A minibinder on L-dopachrome isomerase, one swap at a time

Let's begin with the surface. Our target is L-dopachrome isomerase from Panagrolaimus, and the 80-residue binder covers a patch built from pieces of helix and the loops beside them. The patch is mixed: greasy side chains and prolines sit close to acidic and basic ones.

The target's sequence: MPVLIVTTNLDKIAVPMNEAILDLSKVTAKVSGKPEAYISVVLNTNTFMSFGGTLEPSALVEFSTVEKFSVDKNVINELSEAVCKNIGVSKDRFFIKFNIMNPNQIAYDGKTIADFIKDLQQQK

The binder we start from: MVVYVVRDGDVEAVAEVSMSKGAKYIAVILRIKTPDGEKERYVFYIKDGKPNMADEKARKRYEKIIEKVVRRVLRELRRR

The predicted pose of the binder on its target:
Amino acid sequence: MPVLIVTTNLDKIAVPMNEAILDLSKVTAKVSGKPEAYISVVLNTNTFMSFGGTLEPSALVEFSTVEKFSVDKNVINELSEAVCKNIGVSKDRFFIKFNIMNPNQIAYDGKTIADFIKDLQQQK
Amino acid sequence: MVVYVVRDGDVEAVAEVSMSKGAKYIAVILRIKTPDGEKERYVFYIKDGKPNMADEKARKRYEKIIEKVVRRVLRELRRR
């Protein structure tokens, strides 16, 4: 159940919002190995923020998943390139924060993700 | 928003250009159609007469297209 949140101080007119969100969703699926059906993407523009002590274009990227996930150069590069392409913020103007979520503290369709995963495994 | 069409050889590009209110930059959404029919999309902005495109691979590949867009935009600003 990957979640990608991208926040930027760039104006929404600088970003083709729906196309950007859908491309970020595909990239998230690619790097996580999960179907897009399990992916959520949020793009926040027009946000008051700084990076490195300046107000120049910047972003904050948060990648969260409930499963064990290895952060390697390919994951970092794919996410960074997608942000550069779709949002227009340079690689040196954003952090990518990687989080592991507790599957018992996130829910979907009336169940915790822990129970959802358990139910899928029992259907085999 | 103003739309420009520019070409470099067999590559055709459509630039959707908007002025960001409150900021001193011009936003560009660049849509590329390659000779083989592939469609690509990038964003960049123009500040102090200079393009800034974060996607470095695309910036190098489409340098001439970007230059033509910047030239057209700056020409139109001088007419004001």

On the target, I13, A14, P16 and I87 supply greasy surface, E19, E56 and E81 carry negative charge, and K85 is positive. The binder meets them mostly through strands 3 and 4 and a loop at A54 and D55. Its R41 and R31 pair with the target's E19, and its K47 pairs with E56.

Structures and outcomes here are computed, not measured: each verdict on binding comes from how a structure-prediction model scores that variant's interface. Every variant is compared with the baseline, meaning the best design so far.

The first variant carries V43→A, in the middle of strand 4. Predicted affinity falls sharply, so the baseline stays. V43 rests against the target's P16 and I87, while the model finds no placement for A43 that it trusts. Alanine has less greasy surface to offer those two residues, which probably hurts.

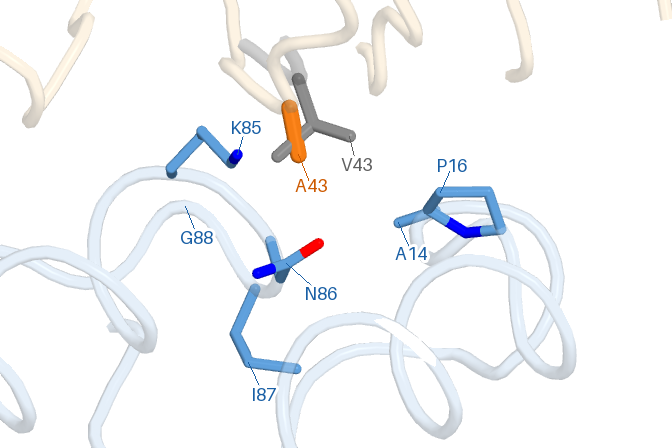
Close-up of V43→A, with the old side chain in gray, the new one in orange and target residues including P16 and I87 in blue. In every panel, a dashed line is a polar contact in that particular model; the text follows the consensus of the predictions, so the two can differ.

Next come two swaps together, R41→K on strand 4 and D55→L in the loop. The pair scores far below the baseline, which we keep. R41 forms a salt bridge with the target's E19, hydrogen-bonds to that residue's backbone and to N86, and lies against P16; D55 touches K85. The variant gives no dependable pose. Lysine keeps the charge but has fewer hydrogen-bonding groups, a possible factor, though we can't separate the two swaps.

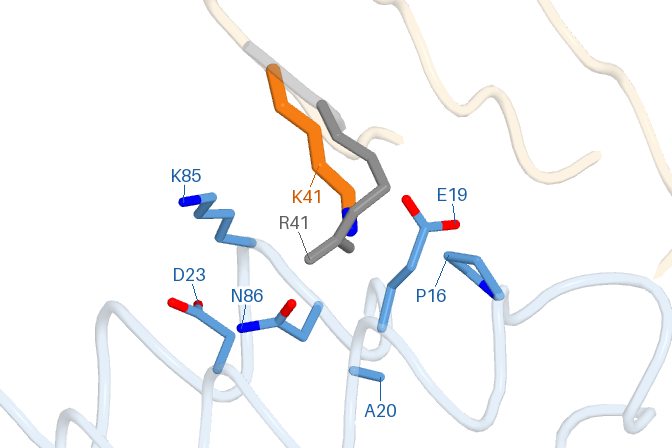
Close-up of R41→K, laid onto the earlier design's pose, with the target's P16, E19 and N86 among the residues drawn.

The following variant pairs Y25→N, in the loop before strand 3, with R41→L. It comes out far behind in the prediction, and the baseline is unchanged. Y25 only grazes the target's L10 and D11, whereas R41 holds E19 and N86. Neither new residue is placed with confidence. Leucine cannot pair with a glutamate, which may explain much of the loss, but the swaps were made together.

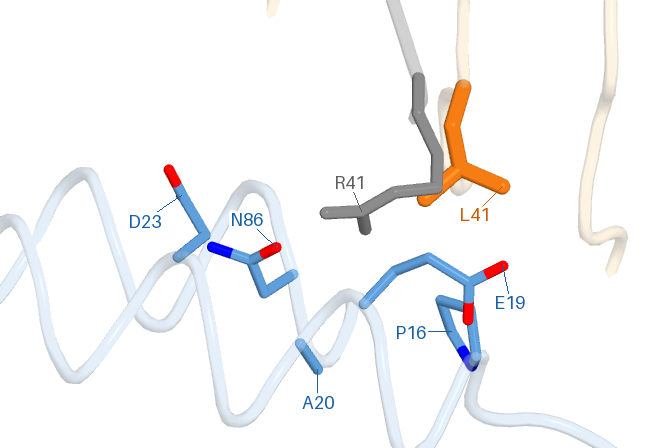
Close-up of R41→L, with the target's P16, E19 and N86 among the residues drawn.

Now S18→L on strand 2, together with V43→G on strand 4. This is another large predicted loss, and we stay with the baseline. S18 sits against the target's I13, and V43 against P16 and I87; the new interface can't be read reliably. Glycine has no side chain to cover greasy surface, a likely handicap, but L18 may share the blame.

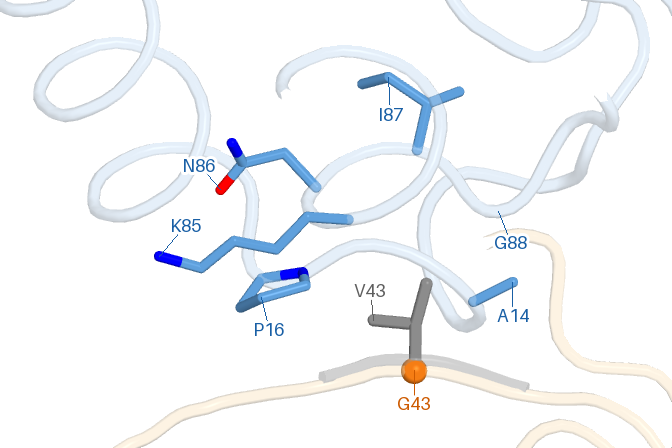
Close-up of V43→G, laid onto the earlier design's pose, with the target's P16, K85 and I87 among the residues drawn.

Back to the loop, with D55→F alone. This one is predicted to bind better, and it becomes the baseline. D55 touches only the target's K85; F55 keeps that contact and adds E81 and C84. Trading a charged side chain for an aromatic one probably buries more nonpolar surface here.

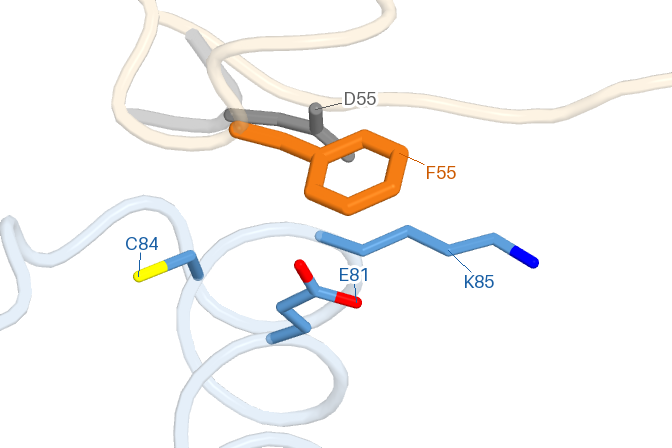
Close-up of D55→F beside the target's E81, C84 and K85.

With F55 in place, we try R41→A. Predicted affinity drops a long way, so R41 remains. The arginine's salt bridge with the target's E19 and its hydrogen bonds to E19's backbone and N86 have no counterpart in alanine, and the model offers no trustworthy pose. This time the swap is alone, so the loss belongs to position 41. Missing charge and polarity are the likely reasons.

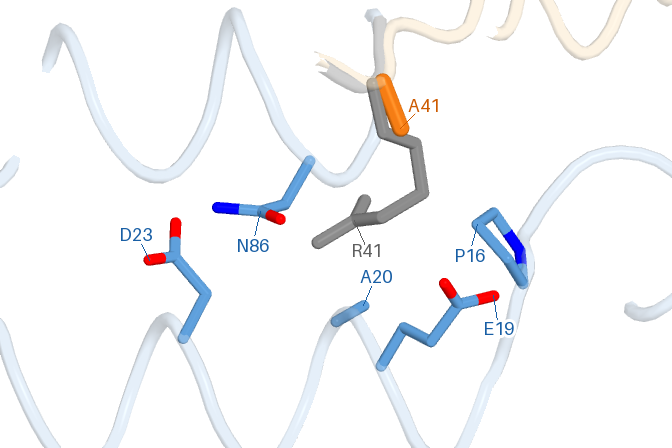
Close-up of R41→A, laid onto the earlier design's pose, with the target's P16, E19 and N86 among the residues drawn.

The loop again, now with A54→Q, next door to F55. The variant scores well below the baseline and is set aside. A54 nestles against the target's C84, G88, V89 and S90. Q54 gives up C84 but gains a hydrogen bond to S90, and the binder's V43 picks up G88. The new bond evidently doesn't compensate; a larger, polar side chain may simply suit this spot poorly.

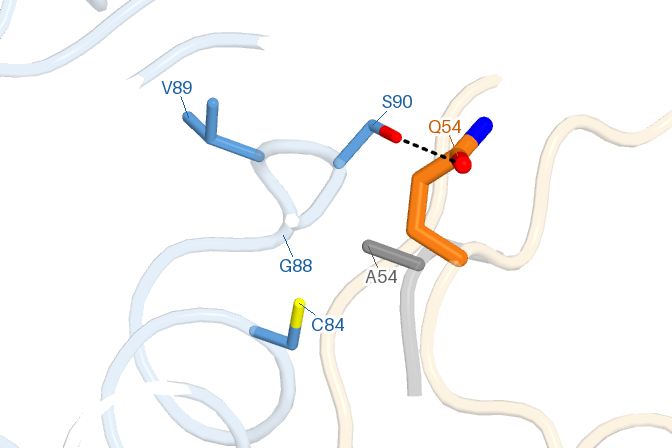
Close-up of A54→Q beside the target's C84, G88, V89 and S90.

Here the swap is F55→P. It is predicted to bind much worse, and F55 stays. P55 still meets the target's C84 and K85 but loses E81, and the binder's K57 loses its salt bridge with E81 as well. New contacts appear elsewhere, including Y25 against P57, without rescuing the score. Proline lacks the aromatic ring, which plausibly costs useful surface.

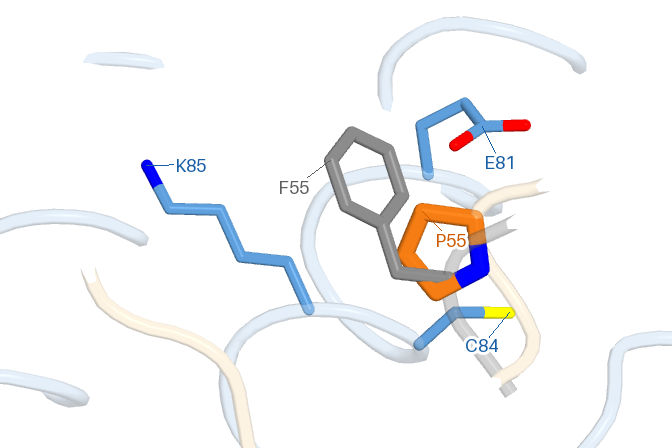
Close-up of F55→P beside the target's E81, C84 and K85.

On strand 3, we make A27→P. The prediction puts it ahead, and P27 joins the baseline. Both residues sit against the target's A14, and the binder's Y25 even loses a hydrogen bond to the backbone of D11. So the contacts don't explain the gain. Proline's extra nonpolar surface may help, but that is a tentative reading.

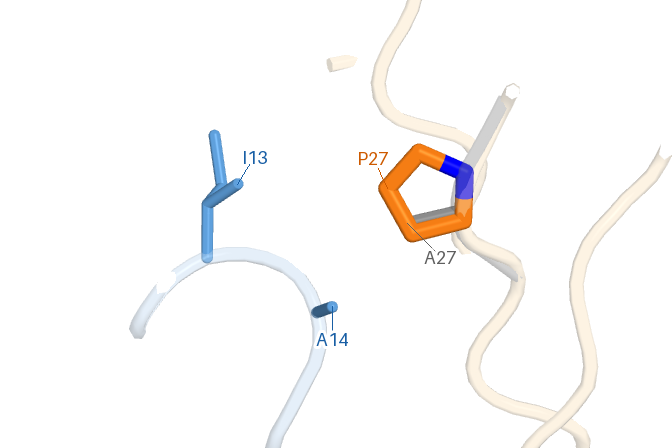
Close-up of A27→P beside the target's I13 and A14.

Strand 1 gets a conservative swap, D8→E. The score is essentially level, and the baseline carries on without it. Neither residue has a lasting contact with the target, and both are acidic, so a flat result is reasonable. The salt bridge between the binder's K57 and the target's E81 does disappear, with no visible penalty overall.

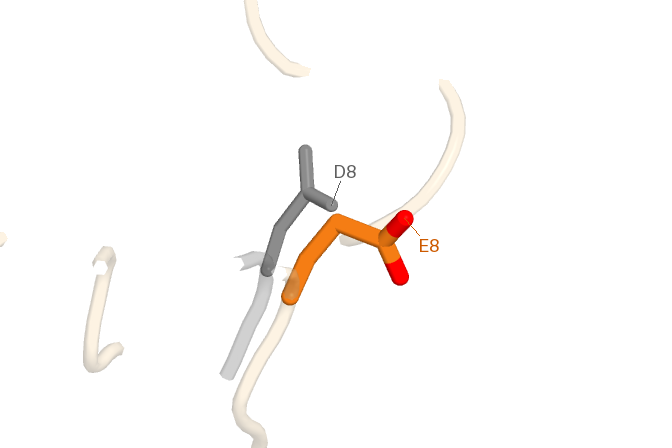
Close-up of D8→E, with no target residue close enough to be drawn.

Two swaps arrive together, R41→I and F55→I. Predicted affinity falls steeply, and both original residues stay. R41 was holding the target's E19 and N86, and F55 was covering E81, C84 and K85; the isoleucines get no confident placement. Isoleucine can't replace arginine's charge, a probable cost, though the share due to I55 remains unknown.

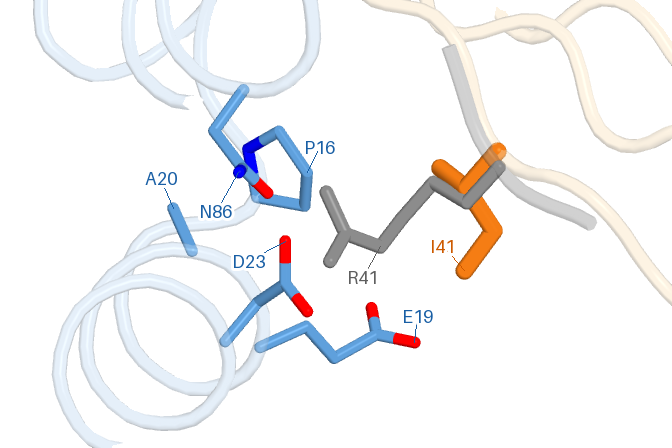
Close-up of R41→I, laid onto the earlier design's pose, with the target's P16, E19 and N86 among the residues drawn.

The next pair is R31→Y on strand 3 and Y45→R on strand 4. Together they land about even with the baseline, which is kept. Y31 gives up R31's salt bridge with the target's E19 for light contact with P16 and E19. R45 retains Y45's contact with P57, adds L10 and hydrogen-bonds to the backbone of G88. A loss and a gain may be cancelling, but the pair can't prove it.

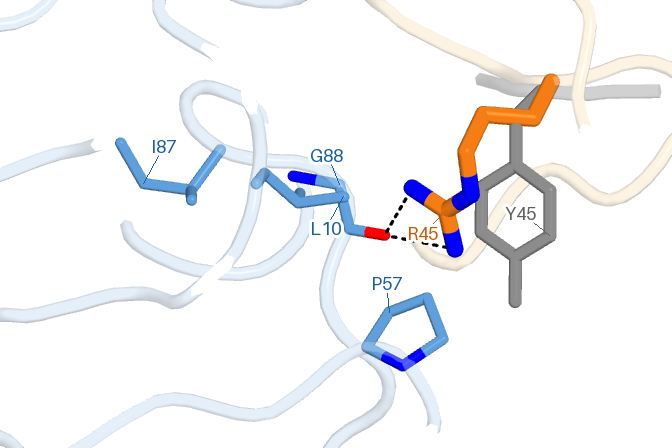
Close-up of Y45→R beside the target's L10, P57, I87 and G88.

Then K21→P, in a loop, with Y45→R. This pair comes out ahead in the prediction, and both swaps enter the baseline. Position 21 has no stable contact with the target before or after. R45 again reaches L10 and P57 and hydrogen-bonds to G88's backbone. That added polar contact is a plausible source of the gain, yet P21 could contribute too.

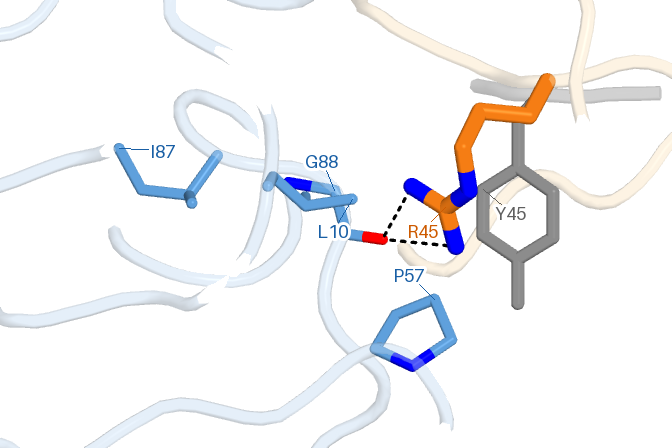
Close-up of Y45→R in the variant that also carries K21→P, beside the target's L10, P57, I87 and G88.

We return to the loop with F55→Y. It is a heavy predicted loss, and F55 holds its place. The phenylalanine's contacts with the target's E81, C84 and K85 can't be compared, because Y55 has no reliable pose. The two side chains differ by one hydroxyl, so its polarity may be unwelcome here.

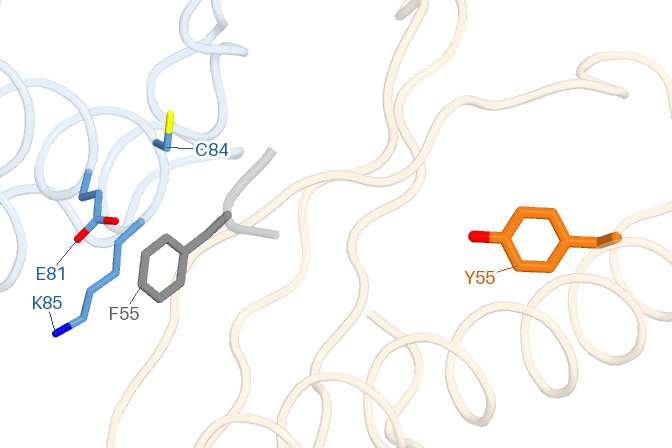
Close-up of F55→Y, laid onto the earlier design's pose, beside the target's E81, C84 and K85.

On strand 4, the swap is V43→Y. The variant scores far below the baseline, so valine remains. V43 lies against the target's P16 and I87, and Y43 isn't confidently placed. Tyrosine is much bulkier and carries a polar hydroxyl; either could make it a poor match for this spot.

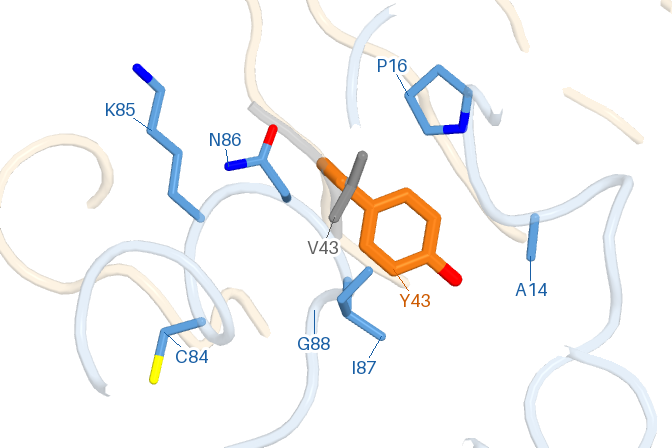
Close-up of V43→Y, with the target's P16, K85 and I87 among the residues drawn.

Now F55→W. It is predicted to bind much worse, and the baseline keeps F55. Yet W55 touches the same three target residues, E81, C84 and K85, so the contacts give no explanation. Tryptophan's greater size is a suspect, no more.

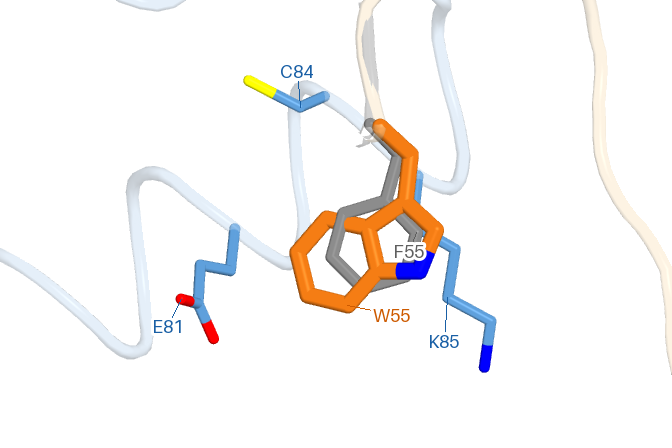
Close-up of F55→W beside the target's E81, C84 and K85.

This variant joins V43→A with F55→L. The result is a large predicted loss, and neither swap is kept. L55 still meets the target's E81, C84 and K85. A43 loses the side-chain contacts with P16 and I87, leaving a backbone-to-backbone hydrogen bond with K85. Lost greasy surface at 43 fits the earlier result for V43→A alone; what L55 adds is unclear.

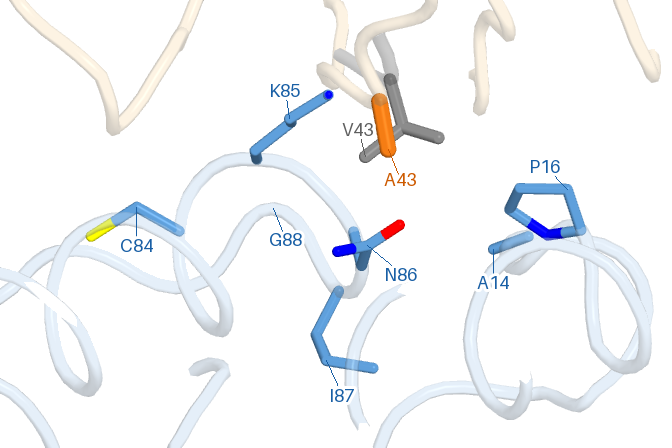
Close-up of V43→A in the variant that also carries F55→L, with the target's P16, K85 and I87 among the residues drawn.

That completes the series, and the baseline now standing is the overall best. It carries K21→P, A27→P, Y45→R and D55→F, and it is predicted to bind far better than the starting design.

The best design's sequence: MVVYVVRDGDVEAVAEVSMSPGAKYIPVILRIKTPDGEKERYVFRIKDGKPNMAFEKARKRYEKIIEKVVRRVLRELRRR

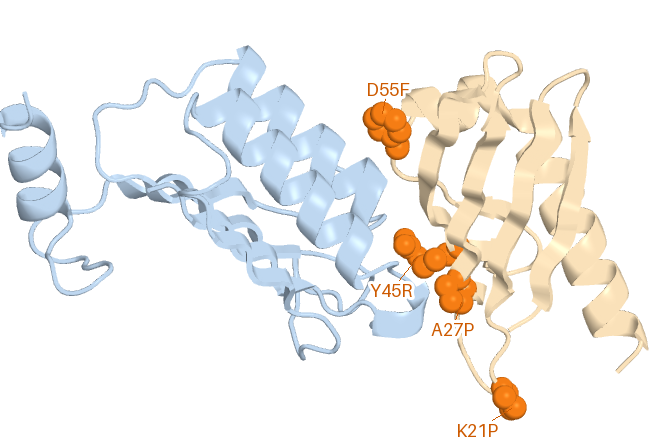
The whole final complex, with the target in pale blue, the binder in pale orange and the side chains that differ from the start as orange spheres.

So what does this target want from a binder? At position 41, the predictions favor arginine, facing the target's E19 and N86. Alanine alone is costly; lysine, leucine and isoleucine fail too, but always with a partner swap. At 43, they favor valine against P16 and I87: alanine and tyrosine each lose on their own, and glycine loses in a pair.

At 55, beside E81, C84 and K85, phenylalanine is the choice. It beats aspartate, while proline, tyrosine and tryptophan all fall far behind, so neither aromaticity nor matching contacts is enough. Leucine and isoleucine were tried only in combinations. At 54, small alanine is favored over glutamine near C84 and G88.

Proline at 27, next to A14, is favored over alanine for reasons the contacts don't show. Arginine at 45 looks promising near L10, P57 and G88, but it was never tested alone, and proline at 21 shares its success. The advice, then, is to keep the charge at 41, the compact greasy side chain at 43 and the phenylalanine at 55, and to avoid bulk or added polarity at 43 and 54. All of this is what the model favors; whether any of these designs binds is still unknown.